User: The target is a nucleoside triphosphate pyrophosphatase from Solirubrobacterales.

Target sequence: MEEREGGEAHATALHNARLKAAAVAAQAPPGARVLGVDTVVVLDGEVLGKPDDAAHARAMLSRLQGRTHTVVSGLHLTGAGEGTEATQVAFRPLSPAQMDRYVALGEWRGRAGGYAIQERGAALVRRIEGDYLNVVGLPVGLLLDLAPDLLG

Starting minibinder sequence: MKDKKKLVINLDEKDPALIKVPFKNKKDEKISVYVFINKETGILFLILSDGNSSVGHILNGEDINKASFKFYLGGETYYLSIKDKKLSISVE

Predicted structure:
């Protein structure tokens, strides 16, 4: 059950990454390797999308607080390969006031899961297991595994 | 009336390093622009990320003097051009 849950999110993220790369490939300069990445937040087997409004963001925080969720990215790089990256993110227990304060900052706008770890959302997180940049939404570690020549 | 937002980056003034430049789209959402240029290898990568998705090009040519292309990210279209060692990014 847990393996299928992670596998379905992985398959979806990778599919979406391929679509994103394909969408820009037709206009790519000759010889370009084209990158697509899609990042999703998973809790209880459910992908949490972007909140519709502040109330929706607040409800997402209520579900995430005090628990561990998974952030999964799919990455496709034409001519080099593809893969997925999963990172476990444990949220601190949060009081209603703490959740209200974070929502008031507005960082939830446009963010899967309603938070931005690279901003003040860092304070919501107690611990991660995996790639921090994957949680930010660009799994640079995976990218460099596929294209080590980027290091020089 | 729609005003375009535009970002210009001088490619010839950057050392080989990953450069993250913030850019705000029409919805006032932060977009990260990642530019890396390795002058020794001629590798240029250019990635736009909104935190949920990223799209990019990694170019192996040493002389990308003129190019125009689009990225689609978060329901927005970004217009990119490279000319005379300048990268211009705008959103419709």
């Amino acid at each position: 059950m847990e393996e299928r849950e992670g596998g379905e999110a992985h398959a979806t993220a990778l599919h979406n990454a391929r679509l994103k790369a394909a969408a820009v490939a037709a206009q790519a300069p000759p010889g370009a390797r084209v990158l697509g990445v899609d990042t999703v937040v998973v809790l209880d087997g459910e992908v949490l999308g972007k909140p519709d409004d502040a109330a929706h963001a607040r409800a997402m925080l209520s579900r995430l607080q005090g628990r561990t969720h998974t952030v999964v990215s799919g990455l496709h790089l034409t001519g080099a390969g593809e893969g997925t990256e999963a990172t476990q993110v444990a949220f601190r227990p949060l009081s209603p006031a703490q959740m209200d304060r974070y929502v008031a900052l507005g960082e939830w706008r446009g963010r899967a899961g309603g938070y931005a770890i690279q901003e003040r959302g860092a304070a919501l997180v107690r611990r991660i297991e995996g790639d921090y940049l994957n949680v930010v939404g660009l799994p640079v570690g995976l990218l460099l595994d596929l294209a080590p020549d980027l290091l020089g | 009336m729609k005003d375009k937002k535009k970002l210009v980056i001088n490619l010839d003034e950057k050392d080989p390093a990953l450069i993250k430049v913030p850019f705000k789209n029409k919805k006032d959402e932060k977009i990260s622009v990642y530019v890396f240029i390795n002058k020794e290898t001629g590798i240029l990568f250019l990635i736009l990320s909104d935190g949920n998705s990223s799209v990019g090009h990694i170019l192996n040519g040493e002389d990308i003097n003129k190019a125009s292309f689009k990225f689609y990210l978060g329901g927005e279209t970004y217009y990119l051009s490279i000319k005379d060692k300048k990268l211009s990014i705008s959103v419709e």

Reply: Nothing here is measured: all structures and effects on binding are computed predictions.

User: Is the binder predicted to bind better with Asn38Ile, Asn52Ser and His57Val?

Reply: Yes, better. On the binder's third strand, Ile38 rests against target Leu150, a nonpolar contact Asn38 lacks. In a loop, Ser52 gives up asparagine's packing against target Lys50, Arg111 and Ala112 but keeps the hydrogen bonds to the backbone of Thr39, Gly110 and Ala112. Nearby, binder Asp50 gains a salt bridge to target Lys50. On strand five, Val57 loses most of histidine's contact with the target. No edit can take the credit alone, and this mutant becomes the working design.

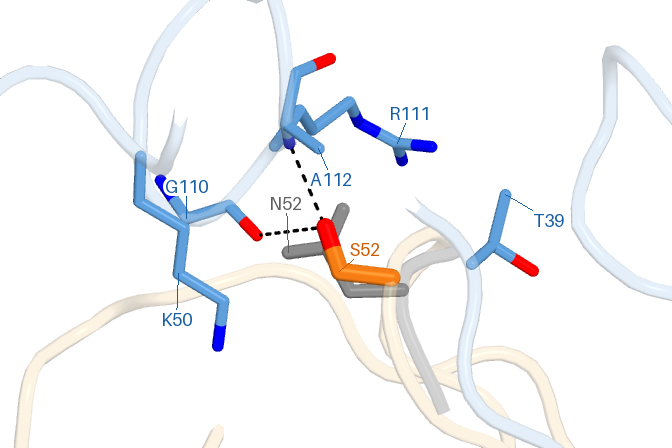
Asn52Ser beside target Thr39, Lys50 and Gly110 to Ala112, with the old side chain gray, the new one orange and target residues blue. In every panel, a dashed line is a polar contact in that particular model; a bond that most other predictions lack is treated as absent in the text.

User: Is the Phe45Trp, Phe69Leu mutant expected to bind less well than the working design?

Reply: No, just as well. On strand four, Phe45 lies against target Leu35, Leu143 and Leu150. The larger tryptophan trades Leu35 for Val140 and Leu144 and hydrogen-bonds to the Leu150 backbone. On strand six, Leu69 only grazes target Pro29, which the phenylalanine rests against. Gains and losses may cancel, and neither edit is kept.

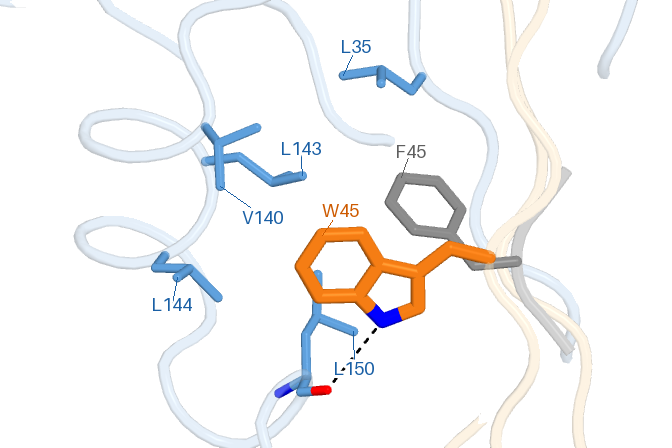
Phe45Trp with target Leu35, Val140, Leu143, Leu144 and Leu150.

User: Tell me what Val57Met and Leu59Lys do to predicted affinity.

Reply: They lower it. Both sit on strand five. Met57 reaches target Pro29 and Ala32, while Lys59 keeps leucine's contact with Pro29, adds Ala32 and hydrogen-bonds to the Pro30 backbone. However, binder Asp63 leaves Pro29, and binder Lys70 loses its backbone hydrogen bond to target Gln27. The longer side chains may displace their neighbors. Both edits are dropped.

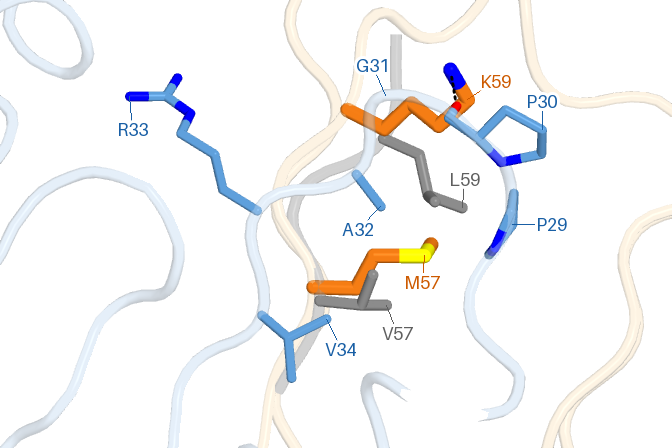
Val57Met and Leu59Lys along target Pro29 to Val34.

User: Do Tyr34Leu and Ser53Lys improve modelled binding?

Reply: No, they worsen it. Tyr34, on strand three, touches target Leu138, and leucine falls short of the target. On strand five, Lys53 forms a salt bridge with target Asp38 but puts a positive charge near target Lys20. Binder Ser52 and Ser54 also each lose a hydrogen bond to the target backbone. Lost packing and repulsion are both plausible causes, and the working design stands.

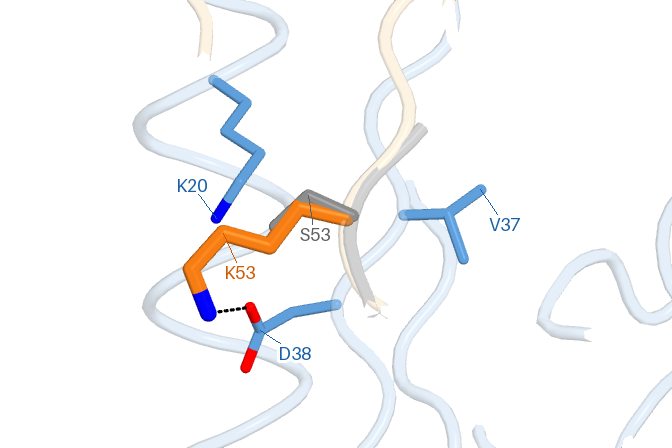
Ser53Lys with target Lys20, Val37 and Asp38.

User: Is binding predicted to be weaker with Phe36Lys and Thr41Lys?

Reply: No, it is stronger. Thr41, in a binder loop, hardly reaches the target's last residue, Gly152. Lys41 lies against it and hydrogen-bonds to the backbone of target Asp149. On strand three, Lys36 only brushes the target, as the phenylalanine does. Binder Ile38 and Ile43 also gain contact with Gly152 and Asp149, respectively. Long, positive side chains may suit this acidic chain end, and both edits join the working design.

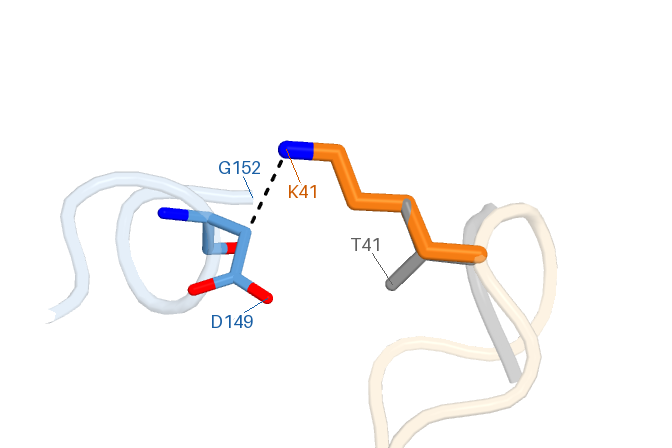
Thr41Lys with target Asp149 and Gly152.

User: What do Lys41Thr and Ser53Asp do to expected affinity?

Reply: They reduce it. Going back to threonine gives up the hold on target Asp149 and Gly152. Asp53 replaces serine's hydrogen bond to target Lys20 with salt bridges to Lys20 and Lys50, but sits near the target's negative Asp38. With both charges close by, this spot may suit a neutral residue, although the reversal at 41 could explain the loss by itself. Neither edit stays.

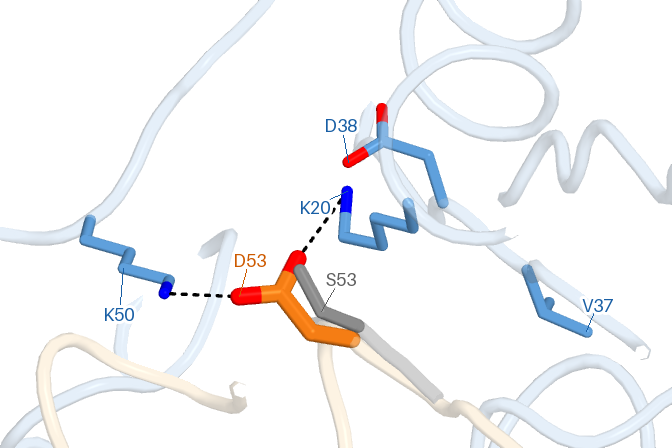
Ser53Asp with target Lys20, Val37, Asp38 and Lys50.

User: Does the model favor binding with Lys41Tyr, Phe69Leu and Lys70Thr?

Reply: No, it comes out worse. Tyr41 still touches target Gly152 but lacks lysine's hydrogen bond to Asp149. Leu69 keeps the contact with target Pro29. On strand six, Thr70 hydrogen-bonds to target Gln27 but loses Lys70's backbone bond and packing there. Since Phe69Leu appears in an earlier neutral mutant, the lysine replacements are likelier causes. All three edits are discarded.

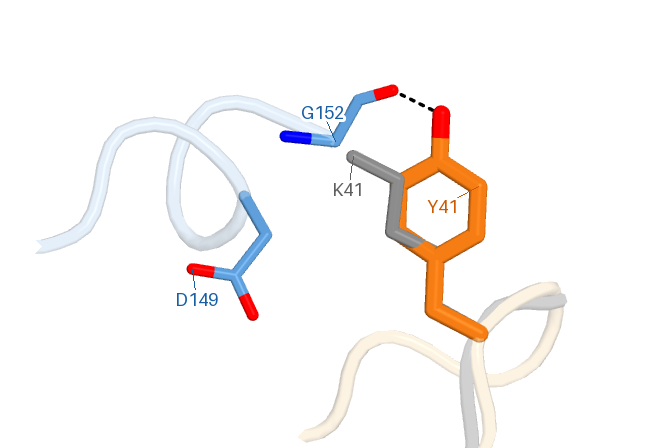
Lys41Tyr with target Asp149 and Gly152.

User: Is the Tyr34Asn, Ser54Asp mutant predicted to bind less well?

Reply: Yes, far less well. The complex cannot be placed reliably, so the new contacts are unknown. In the working design, Tyr34 meets target Leu138, while Ser54, on strand five, pairs with target Val37 and hydrogen-bonds to the Gly137 backbone. Burying a charge in these largely nonpolar surroundings could be costly, as could losing the aromatic ring. The edits are not adopted.

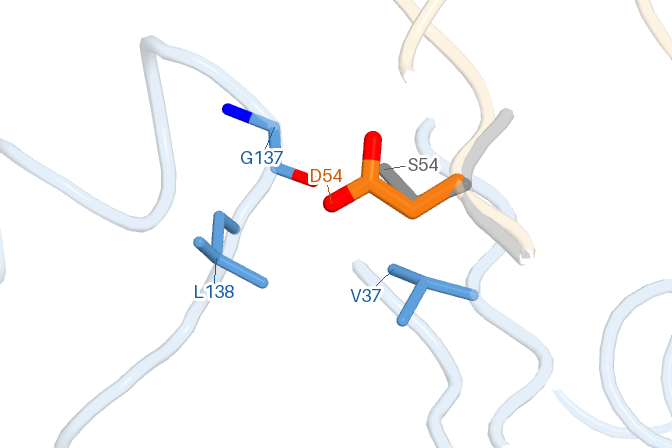
Ser54Asp with target Val37, Gly137 and Leu138.

User: Tell me how Pro16Gly and Ile47Ala affect computed affinity.

Reply: They raise it. Loop position 16 stays clear of the target with either residue. On strand four, alanine gives up isoleucine's contacts with target Leu35 and Leu138, while binder Phe45 gains contact with Leu35. Binder Lys41 also loses its bond to target Asp149. A smaller residue might let the sheet settle differently, but the contacts do not clearly explain the gain. Both edits enter the working design.

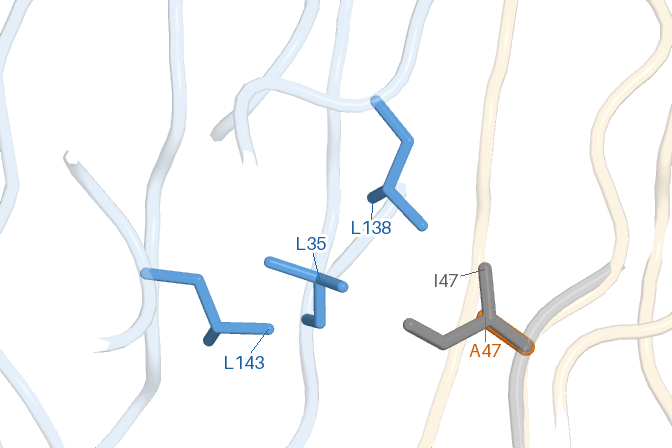
Ile47Ala with target Leu35, Leu138 and Leu143.

User: Should the binder bind better with Ile43Thr, Phe45Ile and Ser53Lys?

Reply: No, the prediction is worse. On strand four, Thr43 loses isoleucine's contact with target Asp149, and Ile45 keeps Leu150 but no longer reaches Leu35 or Leu143. Lys53 forfeits serine's hydrogen bond to target Lys20 and approaches the target's positive Lys50. Thinner hydrophobic coverage and repulsion may both contribute. The working design is unchanged.

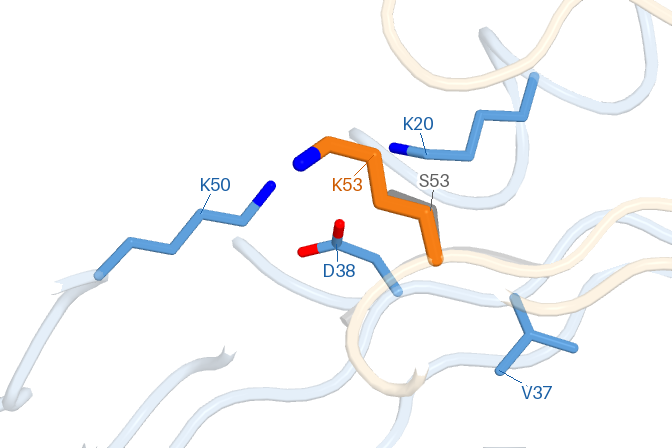
Ser53Lys with target Lys20, Val37, Asp38 and Lys50.

User: Do Asp28Gly and Ser49Asn weaken predicted binding?

Reply: No, it holds about level. Position 28, on strand three, is off the interface before and after. On strand four, Asn49 hydrogen-bonds to the backbone of target Val136 and Gly137, which serine only skims. Binder Asp50 loses its salt bridge to target Lys50, perhaps offsetting that gain. Neither edit is retained.

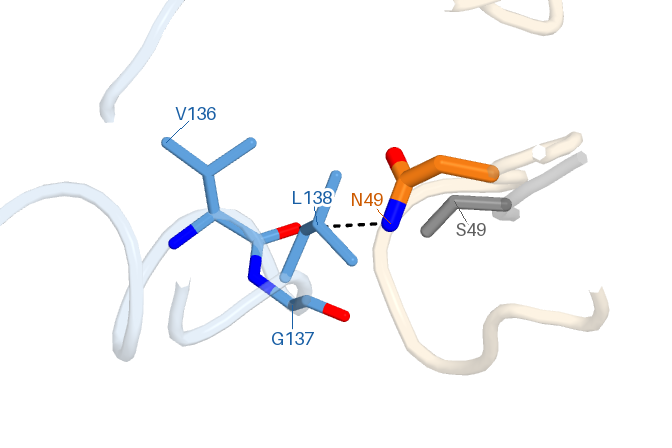
Ser49Asn with target Val136, Gly137 and Leu138.

User: What happens to modelled affinity with Ser49Asn and Ser54Ala?

Reply: It stays about the same. Ala54 preserves the backbone pairing and packing with target Val37 but has no hydroxyl to bond with Gly137. Asn49 makes a bond to Gly137 instead, possibly compensating. Binder Lys41 regains its bond to target Asp149, while binder Ser53 loses its bond to target Lys20. The working design stands.

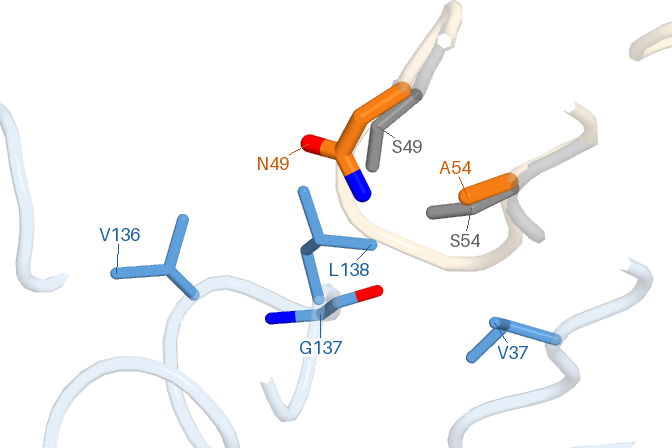
Ser54Ala and Ser49Asn with target Val37 and Val136 to Leu138.

User: Is binding expected to improve with Ile9Val and Ser49Asn?

Reply: No, it is about the same. Position 9, on the first strand, makes no lasting target contact with either residue. Asn49 again bonds to the backbone of target Val136 and Gly137. These bonds seem to add little, perhaps because they only replace bonds to water. The edits are left out.

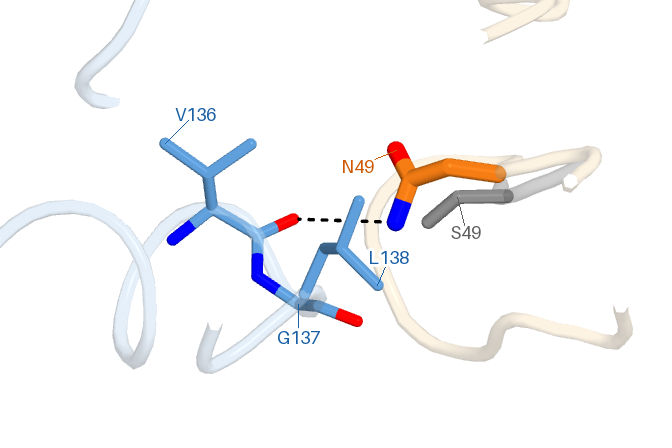
Ser49Asn beside target Val136 to Leu138.

User: Does the Phe45Ile, Ile58Tyr mutant bind less well in the model?

Reply: Yes, much less well. Ile45 loses target Leu35. On strand five, Tyr58 keeps the backbone pairing with target Arg33 and the contact with Leu150, but loses Leu77. Farther away, binder Tyr34 moves from target Leu138 to Gln118 and Glu119, and binder Lys20 replaces Lys30 as the partner of Glu119. This suggests the binder shifts, perhaps because tyrosine is too bulky here while Ile45 covers too little. Both edits are dropped.

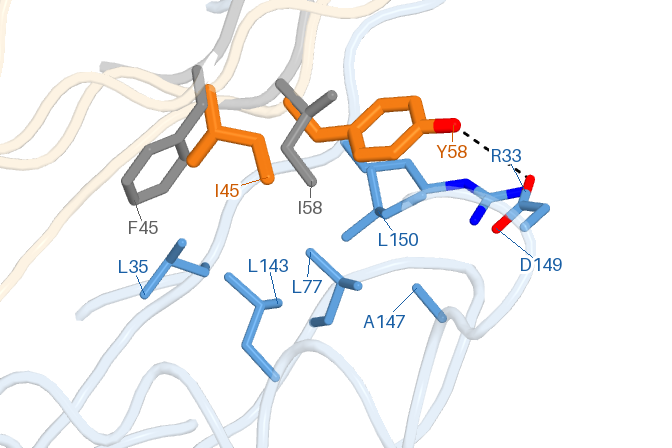
Ile58Tyr and Phe45Ile amid target Arg33, Leu35, Leu77, Leu143 and Leu150.

User: Tell me what Ala47Val and Tyr72Pro do to computed affinity.

Reply: They leave it about unchanged. Val47 restores contact with target Leu35 and Leu138, but binder Phe45 loses Leu35, as though the two compete for it. On strand six, Pro72 only brushes target Ala23, where the tyrosine rests, while binder Phe69 gains target Gln27. These exchanges may balance, and neither edit is carried forward.

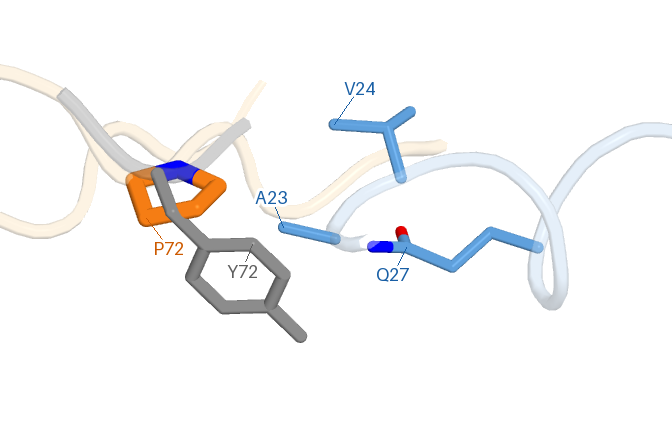
Tyr72Pro with target Ala23, Val24 and Gln27.

User: Do Ser54Ala and Asn65Lys give better predicted binding?

Reply: No, about the same. Loop position 65 is away from the target in both forms. Ala54 again keeps target Val37 and loses the bond to Gly137, this time without Asn49 to compensate, so the serine hydroxyl looks dispensable. Binder Lys41 again bonds to target Asp149 without evident benefit. The working design keeps its sequence.

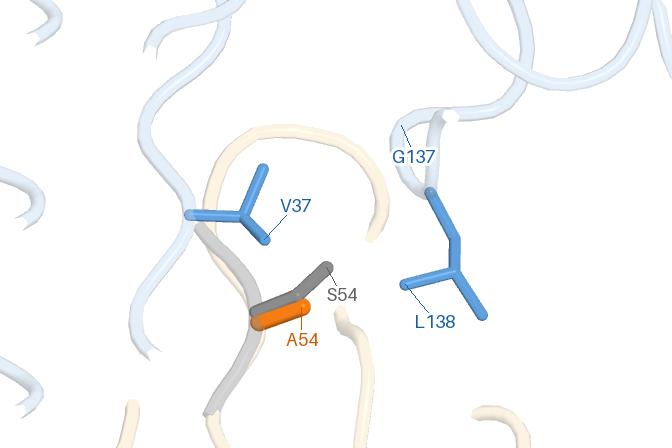
Ser54Ala with target Val37, Gly137 and Leu138.

User: Is the Ser49Asn, Asp50Leu mutant expected to bind more weakly?

Reply: No, about equally well. Asn49 only skims target Val136 and Gly137 here. In the adjoining loop, Leu50 gives up the salt bridge to target Lys50 and just grazes Gly110, while binder Ser52 and Val55 gain contact with target Thr39 and Lys20, respectively. The salt bridge appears replaceable, but neither edit is kept.

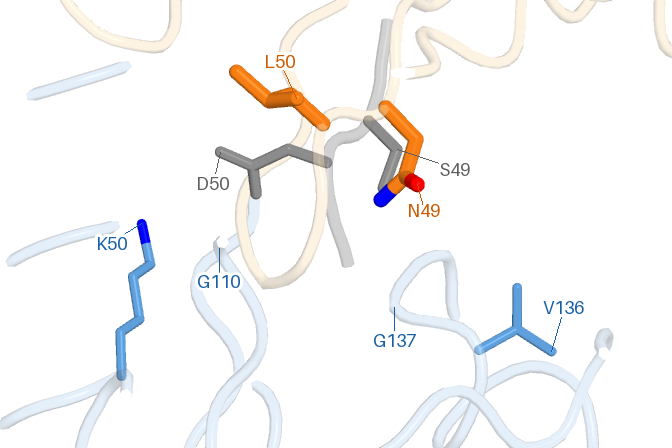
Ser49Asn and Asp50Leu with target Lys50, Gly110, Val136 and Gly137.

User: How do Ser54Leu and Ile58Leu change predicted affinity?

Reply: They leave it about where it is. Leu54 trades the bond to target Gly137 for nonpolar contact with Leu35 and Leu138, while Leu58 loses target Leu77. Both keep their backbone pairing. Position 54 evidently has room for a larger side chain, which suggests that charge is a likelier problem than size for aspartate there. The edits are not adopted.

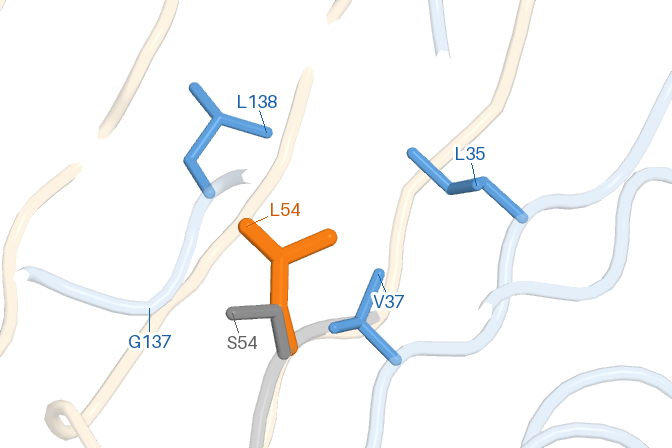
Ser54Leu with target Leu35, Val37, Gly137 and Leu138.

User: Which design is best overall, and what does this target want?

Reply: The best is the working design, carrying Pro16Gly, Phe36Lys, Asn38Ile, Thr41Lys, Ile47Ala, Asn52Ser and His57Val. It is predicted to bind far better than the start, with a confidently modelled interface.

Final sequence: MKDKKKLVINLDEKDGALIKVPFKNKKDEKISVYVKIIKEKGILFLALSDGSSSVGVILNGEDINKASFKFYLGGETYYLSIKDKKLSISVE

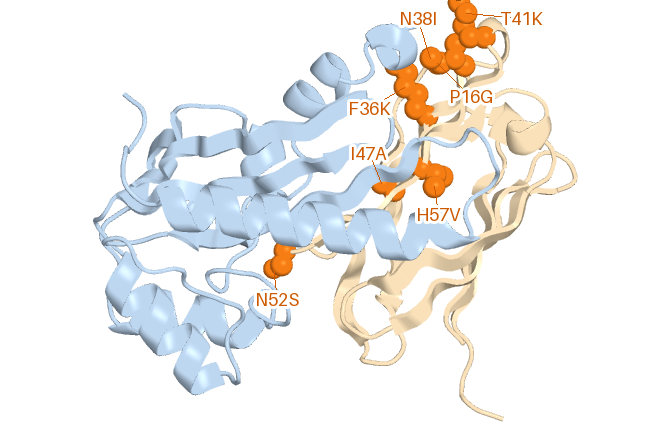
The final complex, with the target pale blue, the binder pale orange and side chains that differ from the start as orange spheres.

The predictions favor a binder that extends the target's sheet, with binder residues 52, 54, 56 and 58 pairing backbone to backbone with target Thr39, Val37, Leu35 and Arg33. Around that spine they favor nonpolar cover for the target's leucines: Tyr34 at Leu138, an aromatic residue at 45, isoleucine at 38, and isoleucine or leucine at 58. Lysines at 36 and 41 appear to suit the target's C-terminal end, and binder residues 69 to 72 line the stretch from target Ala23 to Pro29.

They also favor a neutral serine at 53, among the target's mixed charges, and an uncharged residue at 54, while 47 and 57 can stay small. Extra hydrogen bonds from 49 bring no predicted gain. The edits to avoid, though each is seen only alongside others, are a charge at 53, aspartate at 54, tyrosine at 58, longer side chains at 57 and 59, replacing Lys41, and losing the ring at 34 or 45.